# Shaping a nanobody against an ArsR family transcriptional regulator

The nanobody covers a surface of helices and loops on its target, an ArsR family transcriptional regulator. There, a pair of glutamates lies beside a patch of phenylalanine, proline and leucine.

Target sequence: MRPLTHPSIEDITVEGILHALSDPVRAAIYARLTCADRANTCSAFLQMQDRAIPKSTLSQHFRALREAGLIRSERRGVEMLNTSRFEEIEQRFPGLLPAILKAHTAQSAGKPPTATRKAPAAKAG

Starting nanobody: QVQLVESGGGSVQAGGSLRLSCAASGKTSSIKIMGWFRQAPGKEREGVAALLVASGFTYYADSVKGRFTVSLDNAKNTVYLQMNSLKPEDTALYYCAASSKYSFNFLAVESYDYWGQGTQVTVSA

Modelled complex:
């Protein structure tokens, strides 16, 4: 059994944060884990997002977040509890995470739903 | 539960300064973000400035950047808005706001849970 790796706050780097959050799924996971109202908003959104992701891929996302220092993971029986290290990183790199997460949220919210997902050919006159 | 009370509003000539105060009471240890908003007659409420409690990092609307400064006195649970170089277009009812959760869109009305009653600022030409 391998111990979980969590970098100290001094070892967390800007490059590591940027790399971990360059994946839109990891950015979404991290944003939801960081929500203050975690019981209602984060778990609902995580379940909706995870429907199409294989377990091994999801585990790799959490590992990447953990090794970058963005989350702390703790084993509780057969489950893994993950919590955001947002405040620690905010102290070290003020404004970095809010800038990234605000931009990612705005990018996703700005996508209009397509009225016909795939536009069928317009009717000929 | 958090209660917010603004003070410091008033009338001033263009080019003048005012300092607004917002005293927070109740469950203040839960506050993550504090912000200032304003509403001119016939307009929608708009974000002016915001502050992250943990880091002290600040955000400003472009229209006030360089002229307004938000700050926090944690010992008094009081946030301040120093308004310099005031213009007639700054005339509005100014509201203090607070949130117990992060949403990363810090100047959006929907990001805030608690609101004060407002204090009037009038800037004459």
């Amino acid at each position: 059994m391998r111990p979980l790796t969590h970098p100290s706050i001094e070892d967390i780097t800007v490059e590591g944060i940027l790399h971990a959050l360059s994946d839109p799924v990891r950015a979404a996971i991290y944003a939801r884990l960081t929500c203050a109202d975690r019981a209602n908003t984060c778990s609902a959104f995580l379940q909706m997002q995870d429907r199409a992701i294989p377990k091994s891929t999801l585990s790799q996302h959490f590992r990447a977040l953990r090794e970058a220092g963005l989350i702390r993971s703790e084993r509780r029986g057969v489950e893994m509890l993950n919590t955001s290290r947002f405040e620690e990183i905010e102290q070290r790199f003020p404004g970095l995470l809010p800038a990234i997460l605000k931009a990612h949220t705005a990018q996703s919210a700005g996508k209009p739903p397509t009225a016909t997902r795939k536009a069928p050919a317009a009717k000929a006159g | 539960q958090v209660q917010l009370v603004e003070s410091g509003g008033g009338s001033v000539q263009a080019g003048g300064s005012l300092r607004l105060s917002c005293a927070a009471s109740g469950k203040t240890s839960s506050i993550k973000i504090m912000g200032w908003f304003r509403q001119a007659p016939g307009k929608e409420r708009e974000g002016v400035a915001a502050l992250l409690v943990a880091s002290g990092f600040t955000y400003y609307a472009d229209s006030v950047k360089g002229r307004f400064t938000v700050s926090l006195d944690n010992a008094k649970n009081t946030v301040y808005l120093q308004m310099n170089s005031l213009k007639p277009e700054d005339t509005a009812l100014y509201y203090c706001a607070a949130s117990s959760k992060y949403s990363f869109n810090f100047l959006a009305v929907e990001s805030y849970d608690y609101w004060g009653q407002g204090t009037q600022v009038t800037v004459s030409a």

Residues are numbered sequentially along each chain, without an antibody numbering scheme. All structures and outcomes here are computed rather than measured. Each round builds on the best design so far and is compared with it.

## Round 1

How would you describe the impact of the binder mutation Tyr102Glu?

Prediction: Negative, most likely. In the binder's CDR3 loop, Tyr102 rests against target Phe86 and hydrogen-bonds to Glu87. The mutant cannot be placed reliably, plausibly because glutamate gives up the ring and brings like charges together.

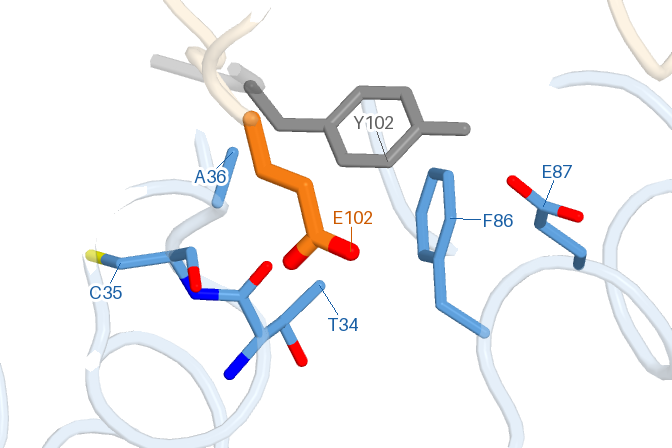
Tyr102Glu overlaid on the earlier pose near target Phe86 and Glu87, with the old side chain gray, the new one orange and target residues blue. The close-ups each come from a single predicted structure, whose polar contacts are dashed; only those that persist from model to model count as bonds in the text.

## Round 2

Is Phe57Met harmful or helpful?

Prediction: Neither, apparently, so it is not kept. In CDR2, Phe57 covers target Pro94 and Gly95, while methionine reaches only Pro94. Changes elsewhere may cancel out: among them, binder Ser55 and Tyr59 gain hydrogen bonds, while binder Lys32 loses its salt bridge to target Glu87.

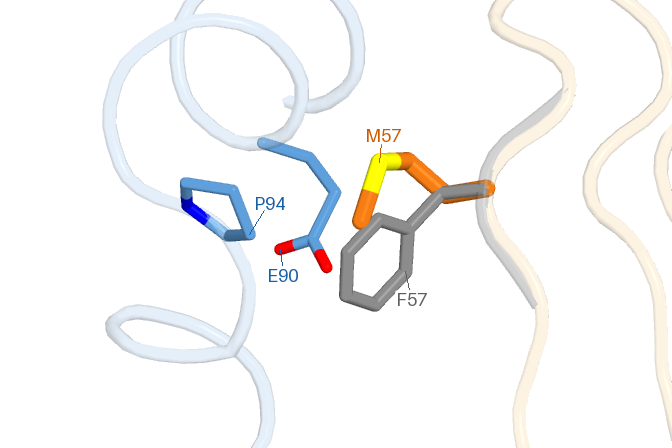
Phe57Met near target Glu90 and Pro94, with the old binder overlaid on the new pose.

## Round 3

Does Ser55Glu strengthen how the binder holds onto the target?

Prediction: No, modelled binding gets weaker. Ser55, in CDR2, sits against target Glu90, and the mutant finds no dependable pose. Repulsion between neighboring glutamates could contribute, as could the longer side chain.

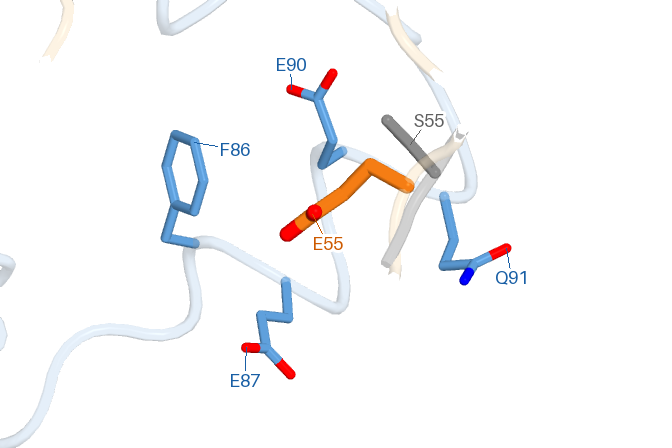
Ser55Glu overlaid on the earlier pose near target Glu87, Glu90 and Gln91.

## Round 4

What impact does Ser55His have on binding?

Prediction: Negative, most likely. Serine's contact with target Glu90 again gives way to an uncertain pose. Histidine carries no negative charge, so limited room is the simpler inference covering both replacements.

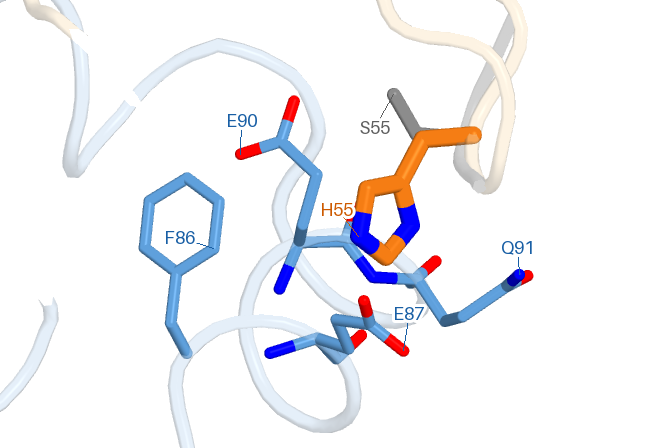
Ser55His overlaid on the earlier pose near target Glu87, Glu90 and Gln91.

## Round 5

Are Phe104Ser and Phe106Trp together harmful or helpful?

Prediction: Harmful, apparently. In CDR3, Phe104 nestles among target Thr34, Phe86, Pro98, Leu101 and Lys102, while binder Phe106 also meets Pro98. No convincing complex emerges for the mutant. Serine may leave a hollow and tryptophan may crowd its neighbors, but their effects cannot be separated.

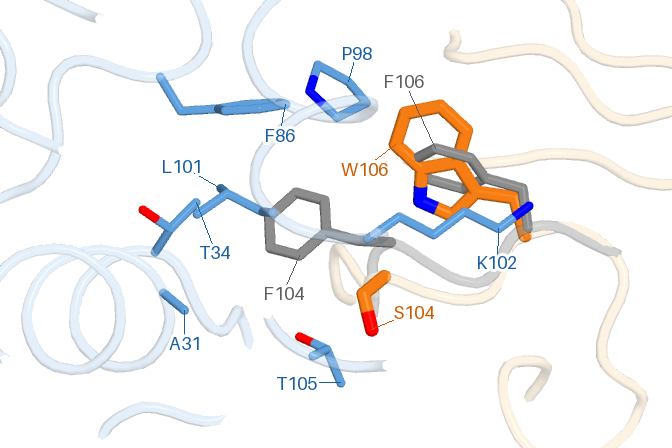
Phe104Ser and Phe106Trp overlaid on the earlier pose near target Phe86, Pro98 and Leu101.

## Round 6

Does Leu52Asn tighten the binder's hold?

Prediction: No, binding is expected to weaken. Leu52, in CDR2, leans on target Glu90, and with asparagine the binder's placement becomes unclear. Even glutamate has a nonpolar stem, which leucine may cover better than a polar amide does.

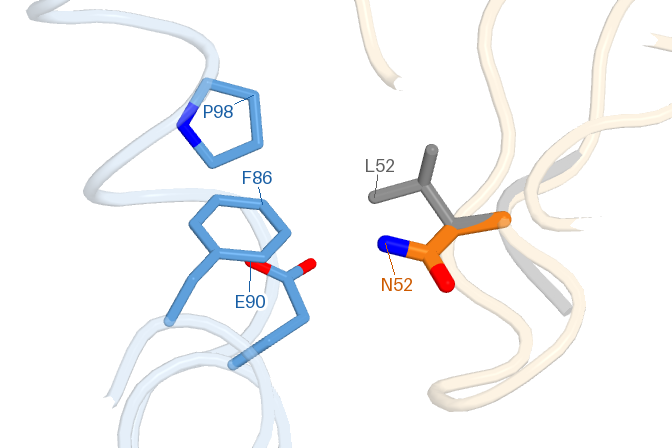
Leu52Asn overlaid on the earlier pose near target Phe86, Glu90 and Pro98.

## Round 7

How would you describe the impact of Phe57Tyr on binding?

Prediction: Strongly positive, most likely, making this the best design so far. Tyrosine covers target Pro94 and Gly95 just as phenylalanine does, while binder Tyr59 loses contact with target Pro98. The added hydroxyl makes no identified hydrogen bond to the target, so the contacts do not explain the large gain. Tyr57 is carried forward.

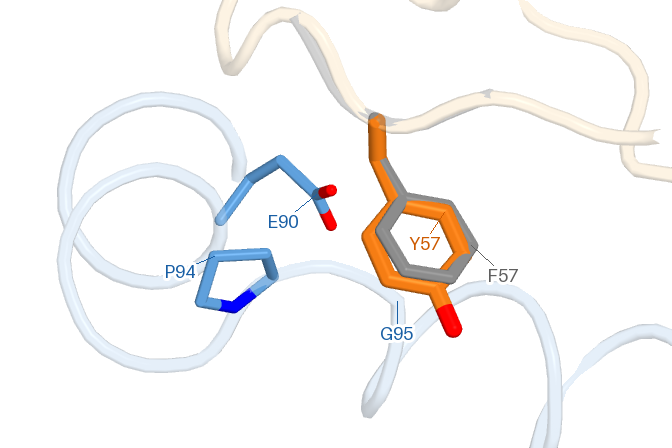
Phe57Tyr near target Pro94 and Gly95, with the old binder overlaid on the new pose.

## Round 8

Is Tyr57Asp combined with Lys101Arg harmful or helpful?

Prediction: Very harmful, apparently. Beforehand, Tyr57 lies over target Pro94 and Gly95, while Lys101 in CDR3 only grazes target Asp37. Afterward, no pose is trustworthy. Aromatic rings often stack well on proline, so losing one could be costly, though neither mutation is tested alone.

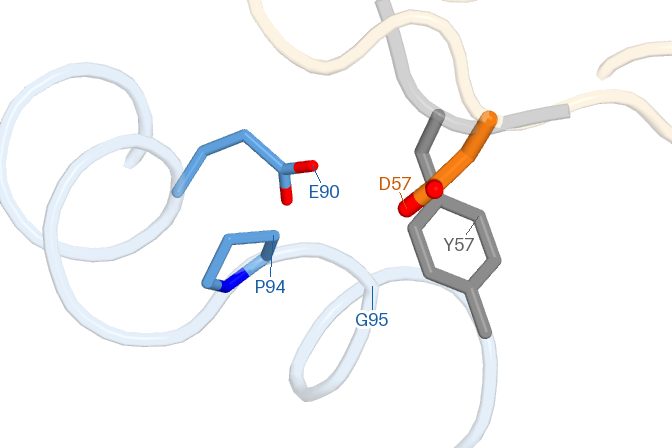
Tyr57Asp near target Glu90, Pro94 and Gly95.

## Round 9

Do Lys32Arg and Tyr57Phe strengthen the binder's grip?

Prediction: No, computed binding gets much weaker. Lys32, in CDR1, forms a salt bridge with target Glu87, and binder Tyr57 covers target Pro94 and Gly95. The mutant has no reliable placement. Undoing round 7 could account for a large loss by itself, leaving arginine's share uncertain.

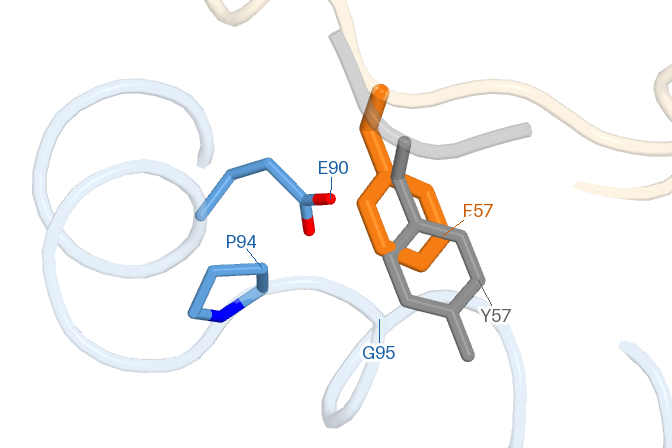
Tyr57Phe near target Glu90, Pro94 and Gly95.

## Round 10

What is the impact of Leu52Lys?

Prediction: Strongly negative, most likely. Leu52 now touches target Phe86 as well as Glu90. Lysine could in principle pair with that glutamate, yet no clear pose results. Together with the asparagine mutant, this suggests that nonpolar packing matters here.

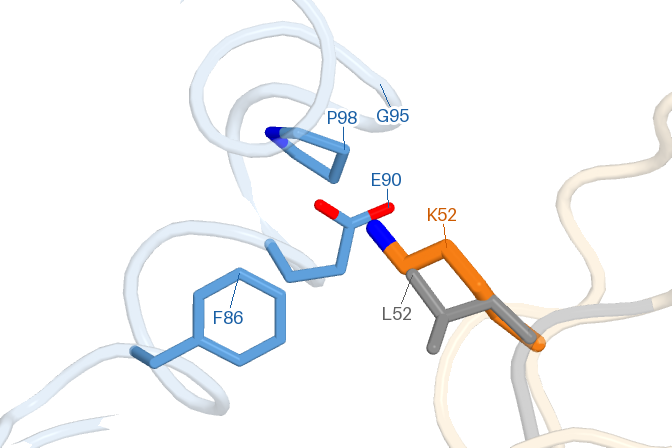
Leu52Lys overlaid on the earlier pose near target Phe86 and Glu90.

## Round 11

Is Tyr102Ile harmful or helpful?

Prediction: Very harmful, apparently. Isoleucine keeps the contact with target Phe86 and adds Thr34, but loses both the packing and the hydrogen bond with Glu87. New contacts from binder Lys32 and Phe104 do not compensate. Both replacements at position 102 point toward the value of a ring bearing a hydrogen-bond donor.

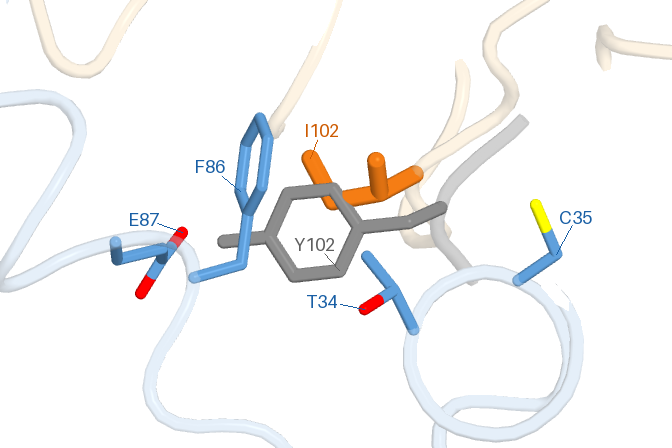
Tyr102Ile near target Thr34, Phe86 and Glu87.

## Round 12

Do Tyr57Leu and Phe104Arg strengthen the hold on the target?

Prediction: No, modelled binding weakens sharply. The binder loses one ring from target Pro94 and Gly95 and another from the patch around target Phe86, Pro98 and Leu101, and its position becomes doubtful. Burying arginine's charge there is probably unfavorable, but either mutation could be responsible.

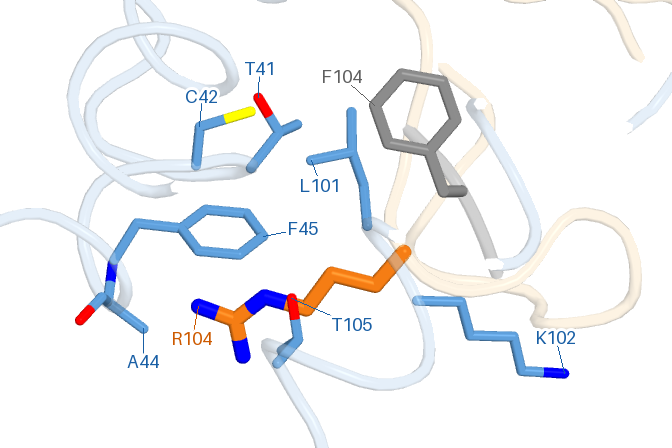
Phe104Arg overlaid on the earlier pose near target Phe45, Leu101 and Lys102.

## Round 13

How would you describe the effect of Phe104Tyr?

Prediction: Strongly negative, most likely. The pose shifts: the ring keeps target Cys35 and Leu101 and gains Ala31 and Thr105, but leaves Thr34, Phe86, Pro98 and Lys102. Binder Ala54 also parts from target Glu87, and a new salt bridge between binder Lys101 and target Asp37 does not rescue the design. The largely nonpolar pocket seems to accommodate a hydroxyl poorly.

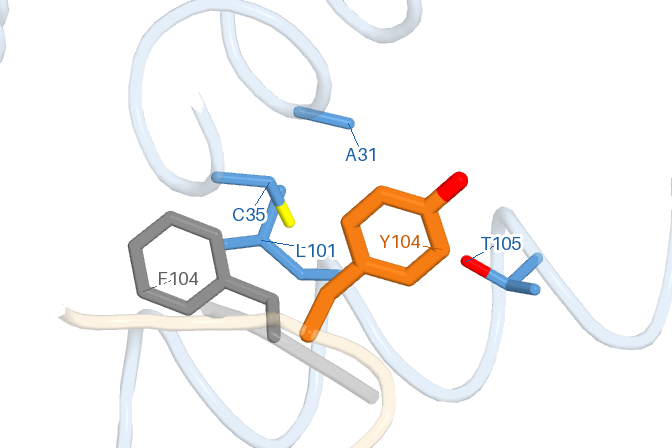
Phe104Tyr near target Ala31, Cys35, Leu101 and Thr105, with the old binder overlaid on the new pose.

## Round 14

Are Ala54Val and Asn105Asp together harmful or helpful?

Prediction: Helpful, apparently, and both join the best design so far. In CDR2, Ala54 touches only target Glu87, whereas valine, in a shifted pose, also reaches Glu90 and Gln91. Position 105 in CDR3 just brushes target Lys102 before and after. Broader packing may help, as may aspartate's attraction to that lysine, so the credit belongs to the pair.

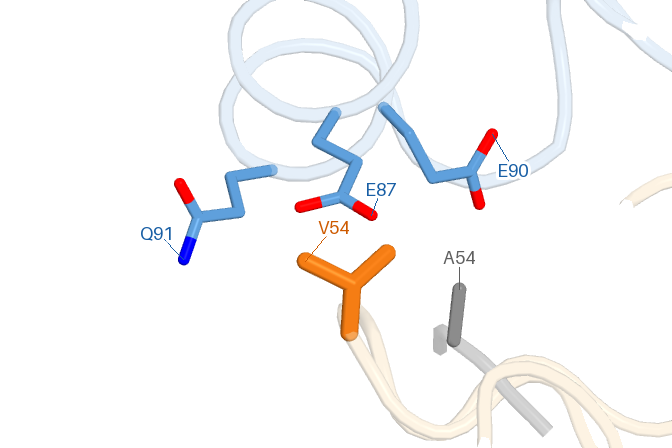
Ala54Val near target Glu87, Glu90 and Gln91.

## Round 15

Do Val54Ala and Phe104Arg strengthen binding?

Prediction: No, binding is expected to be far weaker. Val54 spans target Glu87, Glu90 and Gln91, while binder Phe104 fills the pocket around target Phe86, Pro98 and Leu101. The mutant settles into no credible pose. A poorly tolerated charge would fit round 12, but shrinking the valine may also matter.

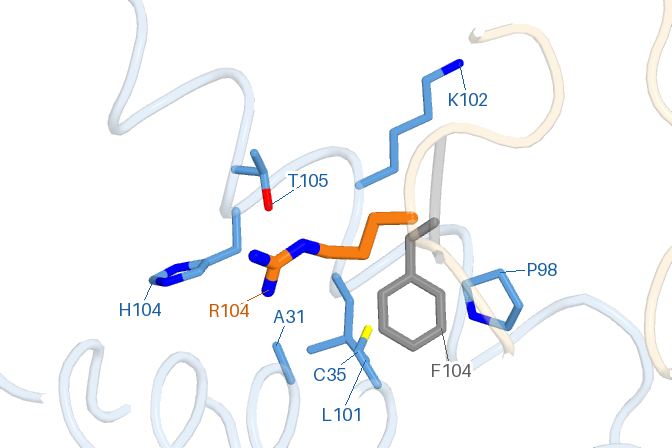
Phe104Arg overlaid on the earlier pose near target Cys35, Pro98 and Leu101.

## Which design comes out best?

The design from round 14 does. It carries Ala54Val, Phe57Tyr and Asn105Asp, has a confidently modelled interface, and is predicted to be far better than the start.

Final nanobody: QVQLVESGGGSVQAGGSLRLSCAASGKTSSIKIMGWFRQAPGKEREGVAALLVVSGYTYYADSVKGRFTVSLDNAKNTVYLQMNSLKPEDTALYYCAASSKYSFDFLAVESYDYWGQGTQVTVSA

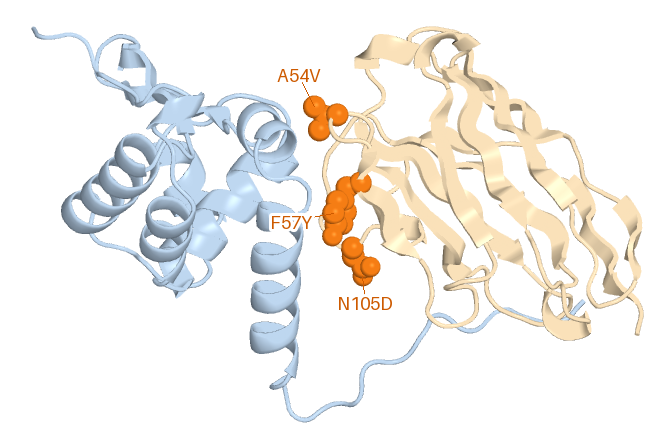
The final complex, with the target pale blue, the binder pale orange and side chains that differ from the start as orange spheres.

## What does this target want from a binder?

The predictions favor three distinct aromatic anchors on the binder: Phe104 in the pocket around target Phe86, Pro98 and Leu101; Tyr102 hydrogen-bonded to target Glu87; and Tyr57 over target Pro94 and Gly95. Phenylalanine and tyrosine are not interchangeable, since the hydroxyl helps greatly at 57 and hurts greatly at 104.

Around target Glu90, they favor nonpolar Leu52 and small Ser55 on the binder, along with Val54 when paired with Asp105. The best design also retains binder Lys32's salt bridge to target Glu87 and binder Phe106's contact with target Pro98.

They argue against polar or charged side chains at binder position 52, added bulk at 55, and replacing the rings at 102 or 104.